# An antibody Fv against the thioredoxin domain of human MAGT1

One asparagine, in a loop of the human MAGT1 thioredoxin domain, is met by four heavy-chain residues of the starting antibody.

Target: WTNKRPVIRMNGDKFRRLVKAPPRNYSVIVMFTALQLHRQCVVCKQADEEFQILANSWRYSSAFTNRIFFAMVDFDEGSDVFQMLNMNSAPTFINFPAKGKPKRGDTYELQVRGFSAEQIARWIADRTD

Starting Fv: VH: QVQLVQSGAEVKKPGASVKVSCKASGYTFGTYAIHWVRQAPGQGLEWMGYISPVFSTIKYNEKFRGKATMTSDTSASTAYMELSSLRSDDTAVYYCARKDYSRNEFAYWGQGTTVTVSS VL: DIVMTQSPSTLSASVGDRVTITCKASQDIEDYLAWYQQKPGKAPKLLISDADDLESGVPSRFSGSGSGTEFTLTISSLQPDDFATYFCQQGLNYPLTFGQGTKLEIK

In silico complex, binder last:
């Protein structure tokens, strides 16, 4: 993981290597998105802006001891990841825990729960402790 | 709050077609796939397929390929399913549904549209 | 296609009873299993996701268990509102498939 980028952009190969491959001692919060303009996903753009801010803030707040990394997979660069996960919507945040696989509570649905930084940060803390 | 509201019941003759609508609210339409599920009288549930407007993808259960055509209209926040060349065994309740993102589990359902095909 | 088989097809029980419904998958589906309740004339209602994760607003008397190929839905103390048909559904592979249903009736 590079410490120069708060959010790591991933294709399918990176995702399999850094997120799916065991063993891991870190959690990965992944934004699944569709940012190409022709897809007209306005809420994807909003989610991306919030995710970048959150990832930057998290590096300097409380998270350095929790080993949490932030990544994004765009449909147009990692559609095989969307297929692998049977994912047919965007945007969403999924926590990939260090052990095991994501459960329902490891998904943050922005359009249902909103874009509140406090709520998202609380969700991350709950899922990665 | 997410809601899926479907068009009303339809009675059709064999050979006709029908177009069922599913109007979504409470989220940005097109960013989630809309799935279609049918239930024949007194029977269980059958997954028919989905349309994902943001990805411009459609997946059909092969059993319904050629029978069902799924479309959407983002400006109307509505998904559609058209059934062609109706037969009496197409009589069923047709549901639209939306899943959670990470798992294929349907948290939101329309109220259902009864399609009756009779001579 | 993954075949989902429920047992029993019909279950008669009284208010207060503990009931168990079983769902078997024709191949390993890990924990990609949902349980739904359906009342006559109504859409299915999601009760349990991920085999054992209770949906928000669902009473705690409902519980799910299992992984792989065998799963159970348990109602610990049956209430009048629980008389309905129950379906399991696998979410691992397309086409998504449902069990044939279990009708829970008043004895």
């Amino acid at each position: 993981w590079t410490n120069k980028r708060p959010v790591i952009r991933m294709n399918g190969d990176k995702f399999r290597r850094l997120v799916k491959a065991p063993p891991r001692n870190y959690s990965v919060i992944v934004m699944f998105t569709a940012l190409q303009l022709h897809r007209q996903c306005v809420v994807c753009k909003q989610a991306d802006e919030e995710f970048q801010i959150l990832a930057n803030s998290w590096r300097y707040s409380s998270a350095f001891t929790n080993r949490i990394f932030f990544a994004m997979v765009d449909f147009d660069e990692g559609s095989d990841v969307f297929q692998m996960l049977n994912m047919n919507s965007a945007p969403t945040f999924i926590n990939f825990p260090a052990k095991g696989k994501p459960k329902r509570g490891d998904t943050y649905e922005l359009q249902v729960r909103g874009f509140s930084a406090e709520q998202i940060a609380r969700w991350i803390a709950d899922r990665t402790d | 709050q997410v809601q899926l509201v479907q068009s009303g019941a339809e009675v059709k003759k064999p050979g006709a077609s029908v177009k069922v609508s599913c109007k979504a609210s409470g989220y940005t339409f097109g960013t989630y796939a809309i799935h279609w599920v049918r239930q024949a009288p007194g029977q269980g549930l059958e997954w028919m397929g989905y349309i994902s407007p943001v990805f411009s993808t459609i997946k059909y259960n092969e059993k319904f390929r050629g029978k069902a055509t799924m479309t959407s209209d983002t400006s109307a926040s509505t998904a559609y399913m058209e059934l062609s060349s109706l037969r009496s065994d197409d009589t069923a309740v047709y549901y639209c549904a939306r899943k959670d993102y990470s798992r294929n589990e349907f948290a939101y359902w329309g109220q259902g549209t009864t399609v009756t095909v009779s001579s | 296609d993954i075949v989902m088989t429920q047992s029993p097809s019909t279950l008669s029980a009284s208010v207060g009873d503990r009931v168990t419904i079983t769902c078997k998958a024709s191949q390993d589906i890990e924990d990609y299993l949902a349980w739904y309740q359906q009342k006559p004339g109504k859409a299915p209602k999601l009760l349990i996701s991920d085999a054992d994760d209770l949906e928000s607003g669902v009473p705690s008397r409902f519980s799910g268990s299992g992984s792989g190929t065998e799963f159970t839905l348990t109602i610990s103390s049956l209430q009048p509102d629980d008389f309905a048909t129950y379906f399991c559904q696998q979410g691992l592979n397309y086409p998504l498939t449902f069990g044939q249903g279990t009708k829970l009736e008043i004895k």

That asparagine is N88. Numbering is sequential along each chain, and residues without a heavy-chain or light-chain label are the target's. All structures, and all verdicts on whether a mutation helps, harms or leaves binding alone, are computed rather than measured.

## Heavy-chain S52->N + N104->Y + light-chain L92->T

Heavy-chain S52 hydrogen-bonds to the N88 backbone, heavy-chain N104 grazes N86, and the light-chain L92 backbone bonds to N86. Predicted affinity falls, so the start remains the working design. Both hydrogen bonds survive and the tyrosine finds no stable partner, leaving the loss largely unexplained.

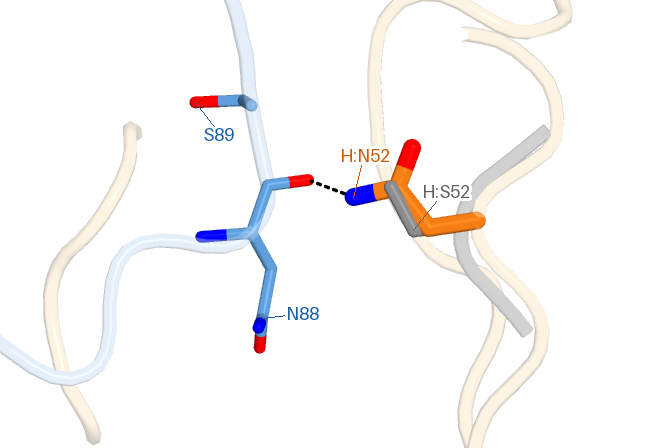
Heavy-chain S52->N beside target N88 and S89, with the old side chain gray, the new one orange and the target blue. Throughout, dashed lines are the polar contacts of just the one model drawn; the discussion ignores those that don't recur across predictions.

## Heavy-chain K99->T + light-chain D31->H

Heavy-chain K99 in CDR-H3 bonds to the N86 backbone, while light-chain D31 forms salt bridges with K101 and K103. The pair is predicted to be tolerated but is not kept. These contacts and two other light-chain salt bridges disappear. New packing against V43, Q111 and V112 may compensate.

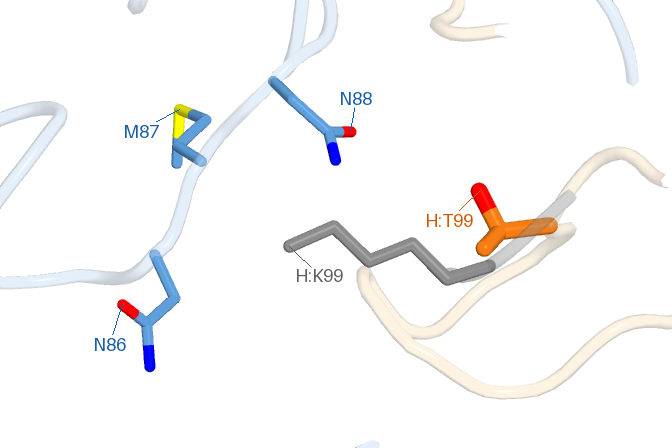
Heavy-chain K99->T beside target N86, M87 and N88.

## Heavy-chain V54->A + Y101->T + N104->Q

Heavy-chain V54 touches C41 and bonds through its backbone to R39. Heavy-chain Y101 rests against T92 and T107, and heavy-chain N104 skims N86. Predicted affinity probably falls, and the mutations are dropped. Threonine retains the packing and glutamine bonds to the L85 backbone, but alanine loses both valine contacts. That loss, with fewer bonds to Q111, may outweigh the gains.

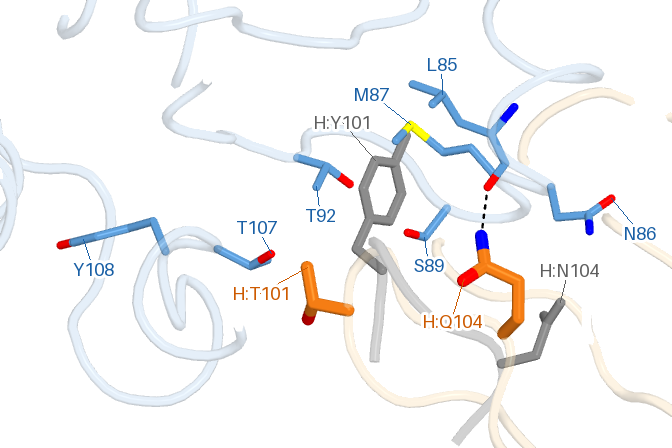
Heavy-chain Y101->T + N104->Q near target L85, N86, T92 and T107.

## Heavy-chain Y50->V + S52->L + Y101->F

Heavy-chain Y50 and S52 hold N88 by packing and a hydrogen bond respectively, while heavy-chain Y101 meets T92 and T107. The variant is predicted to bind far more weakly and is discarded. It cannot be placed reliably on the target, so disruption around N88 is only a plausible cause.

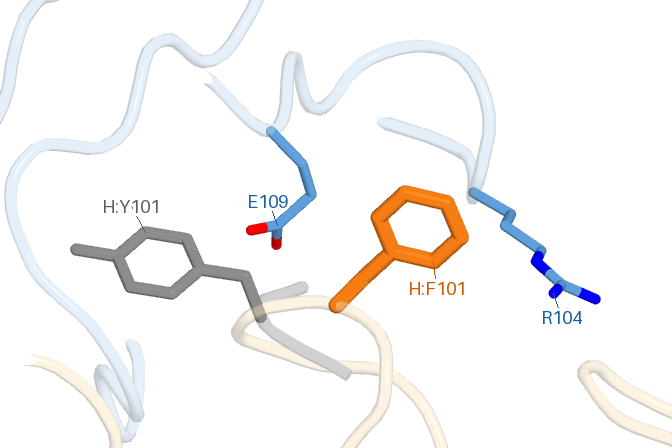
Heavy-chain Y101->F near target R104 and E109, with the old binder superimposed on the new pose.

## Heavy-chain E105->K + light-chain S49->H

Heavy-chain E105 has no lasting target contact, and light-chain S49, in the framework, brushes R104. Predicted affinity is essentially unchanged, and the working design stands. Neither new side chain engages. The pose shifts, apparently trading hydrogen bonds to N86 and N88 for packing against R39, V43 and Q111.

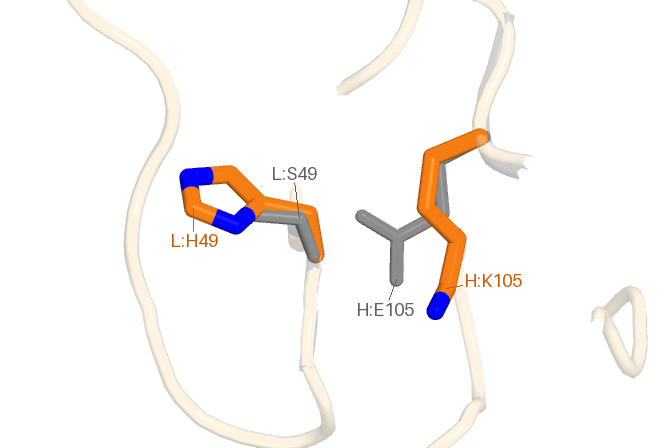
Heavy-chain E105->K + light-chain S49->H, with the old binder superimposed on the new pose and no target residue within range.

## Heavy-chain D100->L + Y101->E

Heavy-chain D100 forms a salt bridge with R104 but lies near the acidic E109. Heavy-chain Y101 contacts T92 and T107. The combination is expected to reduce affinity and is set aside. Leucine lies against R104, while glutamate keeps the packing and bonds to the E109 backbone. It also returns a negative charge to the vicinity of E109, a likely cost.

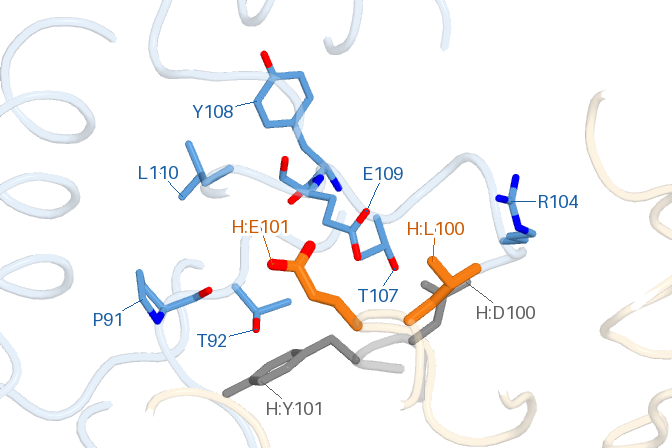
Heavy-chain D100->L + Y101->E among target T92, R104, T107 and E109.

## Heavy-chain D100->L + light-chain D53->Y

Heavy-chain D100 pairs with R104 close to E109, and light-chain D53 in CDR-L2 scarcely reaches R104. This variant is predicted to bind more tightly and becomes the working design. Tyrosine now packs against R104, while leucine only grazes R104 and E109. Relieving repulsion and giving arginine an aromatic partner may together repay the lost salt bridge, though neither mutation is tested alone.

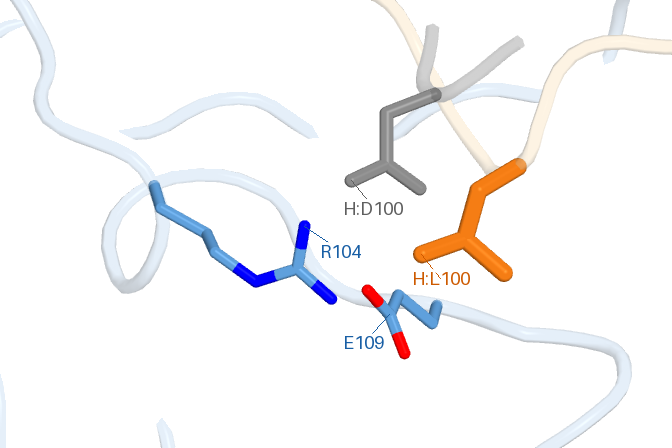
Heavy-chain D100->L beside target R104 and E109.

## Heavy-chain Y32->F + S102->G + light-chain E30->D

Heavy-chain Y32 leans on S89, heavy-chain S102 bonds to T107, and light-chain E30 pairs with K101. Predicted binding holds level, and nothing is carried forward. Phenylalanine touches S89 and Q111, aspartate preserves the salt bridge, and glycine gives up the T107 bond. Added Q111 contacts may balance that loss.

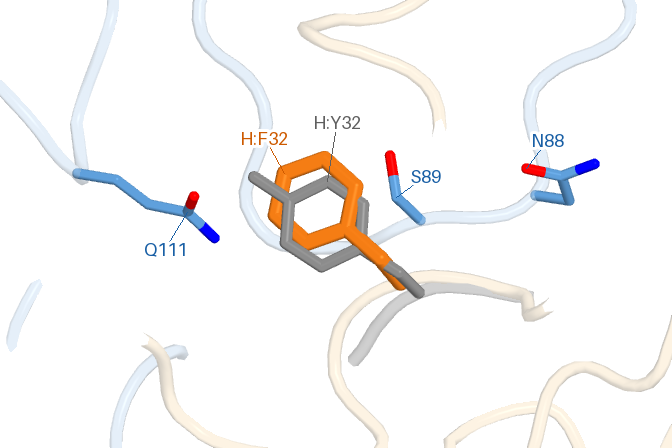
Heavy-chain Y32->F beside target N88, S89 and Q111.

## Heavy-chain A33->S + V54->W

Heavy-chain A33 in CDR-H1 sits against N88, their backbones hydrogen-bonded, while heavy-chain V54 contacts R39 and C41. The pair is predicted to be severely damaging and is rejected. No trustworthy pose emerges. Both replacements are larger, so crowding at either position is possible.

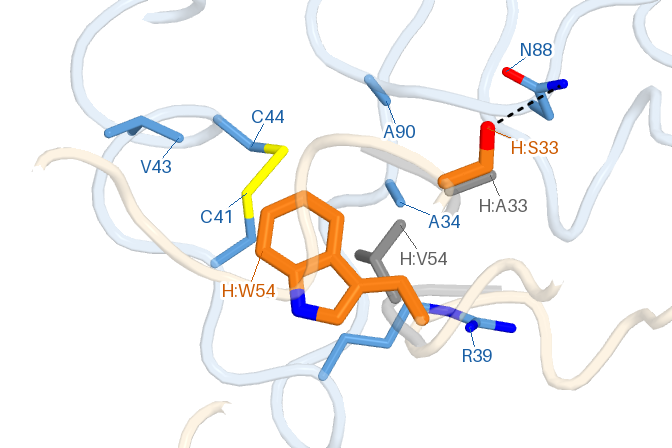
Heavy-chain A33->S + V54->W near target R39, C41 and N88.

## Heavy-chain Y101->P + light-chain Y32->E

Heavy-chain Y101 now lies against R104, T107 and E109, and light-chain Y32 brushes K101. The mutations are expected to enhance affinity, and both join the working design. Proline packs against T92, T107 and E109, whereas glutamate has no steady partner. Heavy-chain R98 gains a salt bridge to E109, although hydrogen bonds to N88 are lost. Proline may shape CDR-H3 favorably, but its effect is not isolated.

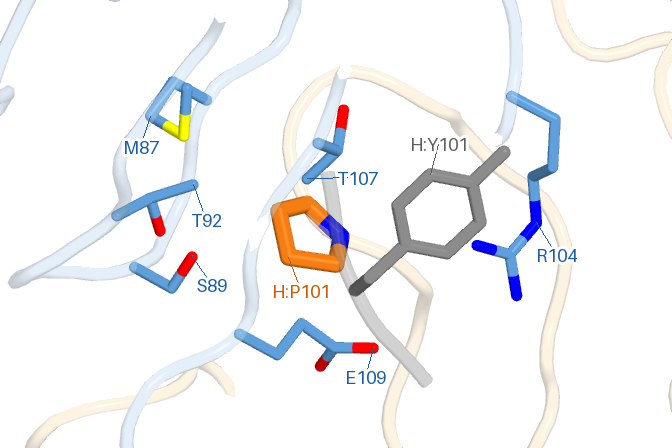
Heavy-chain Y101->P among target T92, R104, T107 and E109.

## Heavy-chain V54->I + T57->E + light-chain E30->D

In CDR-H2, heavy-chain V54 meets R39 and C41, while heavy-chain T57 makes no stable contact. Light-chain E30 now only skims K101. Predicted affinity rises slightly, and all three mutations are kept. Isoleucine additionally packs against A34, aspartate forms a salt bridge with K101, and the new glutamate stays unengaged. Either added contact could explain the small gain.

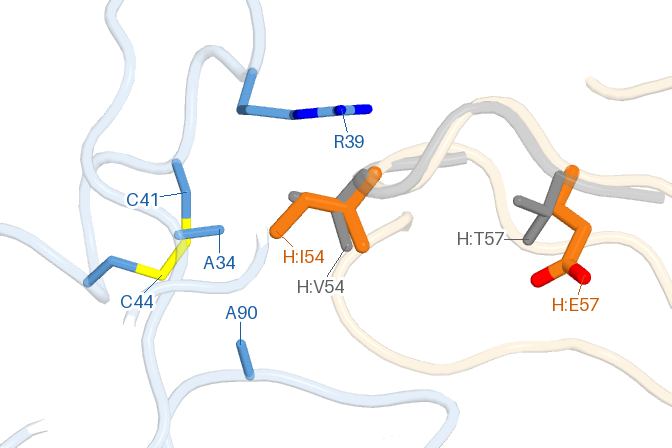
Heavy-chain V54->I + T57->E with target A34, R39 and C41.

## Heavy-chain I54->V + F55->L

Heavy-chain I54 touches A34 and C41, and heavy-chain F55 nestles among F75, F82, N88 and S89. The smaller pair is predicted to be tolerated, without displacing the working design. Packing against A34 and S89 diminishes, but both backbone bonds to R39 persist. Leucine still reaches both target phenylalanines, suggesting that an aliphatic side chain can serve here.

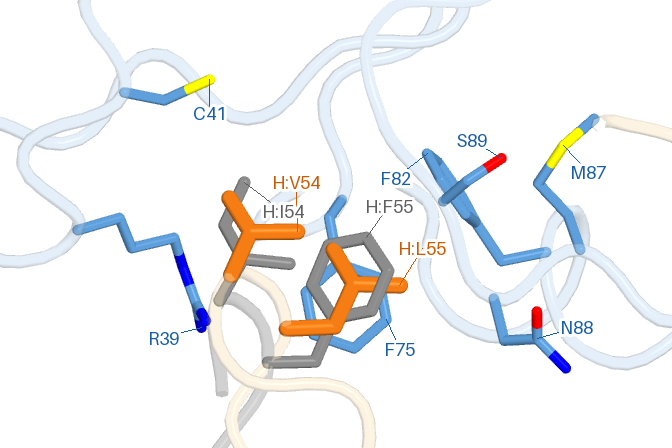
Heavy-chain I54->V + F55->L near target C41, F75, F82 and N88.

## Heavy-chain A33->T + S52->N + S102->Y

Heavy-chain A33 pairs backbones with N88, which heavy-chain S52 now merely grazes. Heavy-chain S102 lightly touches L85, M87, I94 and nearby residues. The set is predicted to impair binding greatly and is dropped. Tyrosine packs broadly and asparagine bonds to the N88 backbone, yet N88 loses its backbone bond to heavy-chain position 33 and its contacts with heavy-chain H35 and Y50. Extra bulk may distort the fit around N88.

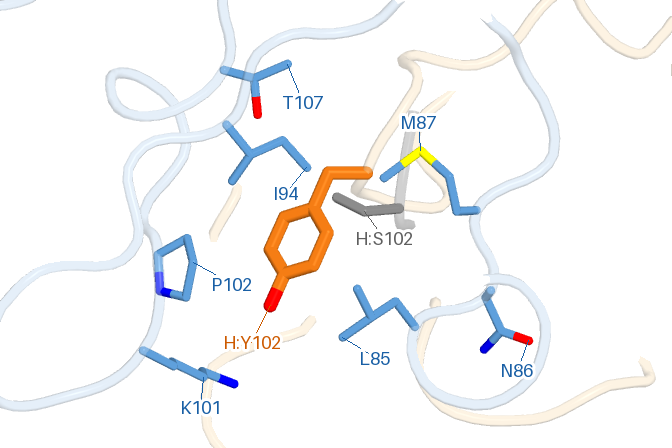
Heavy-chain S102->Y among target L85, M87, I94 and P102.

## Heavy-chain F55->L + light-chain D30->E + E32->Y

Heavy-chain F55 contacts F75, F82, N88 and S89, light-chain D30 pairs with K101, and light-chain E32 brushes N86. Predicted affinity stays about the same, as does the working design's standing. Leucine again loses only S89, glutamate maintains the salt bridge, and tyrosine grazes K101. The main interactions survive, which probably explains the tolerance.

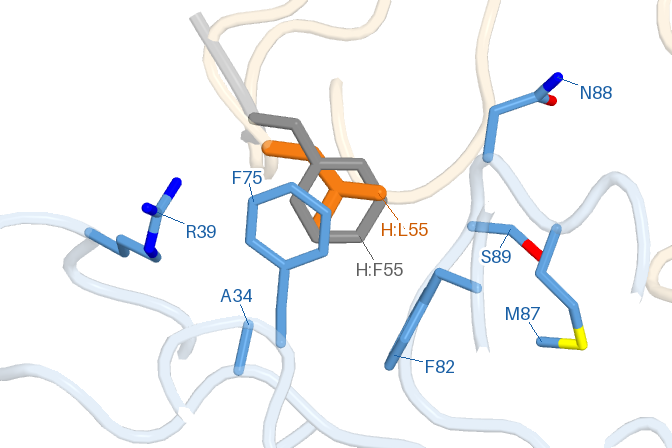
Heavy-chain F55->L among target F75, F82, N88 and S89.

## The resulting design and what MAGT1 asks of a binder

The best design carries heavy-chain V54->I + T57->E + D100->L + Y101->P and light-chain E30->D + Y32->E + D53->Y. It is predicted to bind far more tightly than the start, through a confidently modelled interface.

Final Fv: VH: QVQLVQSGAEVKKPGASVKVSCKASGYTFGTYAIHWVRQAPGQGLEWMGYISPIFSEIKYNEKFRGKATMTSDTSASTAYMELSSLRSDDTAVYYCARKLPSRNEFAYWGQGTTVTVSS VL: DIVMTQSPSTLSASVGDRVTITCKASQDIDDELAWYQQKPGKAPKLLISDADYLESGVPSRFSGSGSGTEFTLTISSLQPDDFATYFCQQGLNYPLTFGQGTKLEIK

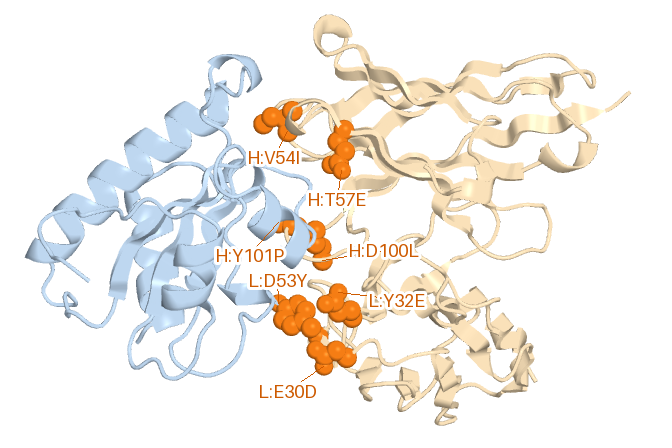
The final complex, with the target pale blue, the binder pale orange and side chains changed from the start as orange spheres.

The predictions favor a close fit around N88, with alanine at heavy-chain 33, tyrosine at 50 and serine at 52, supported by heavy-chain T28 and T31 bonding to Q111. They favor valine or isoleucine at heavy-chain 54 against C41, and phenylalanine or leucine at heavy-chain 55 against F75 and F82.

Around R104 and E109, they favor leucine and proline at heavy-chain 100 and 101, arginine at heavy-chain 98 and tyrosine at light-chain 53. Either acidic residue at light-chain 30 complements K101.

Because mutations come in groups, individual blame remains uncertain. Still, the predictions favor avoiding negative charge beside E109, very small or very bulky residues at heavy-chain 54, and larger side chains at heavy-chain 33 and 52.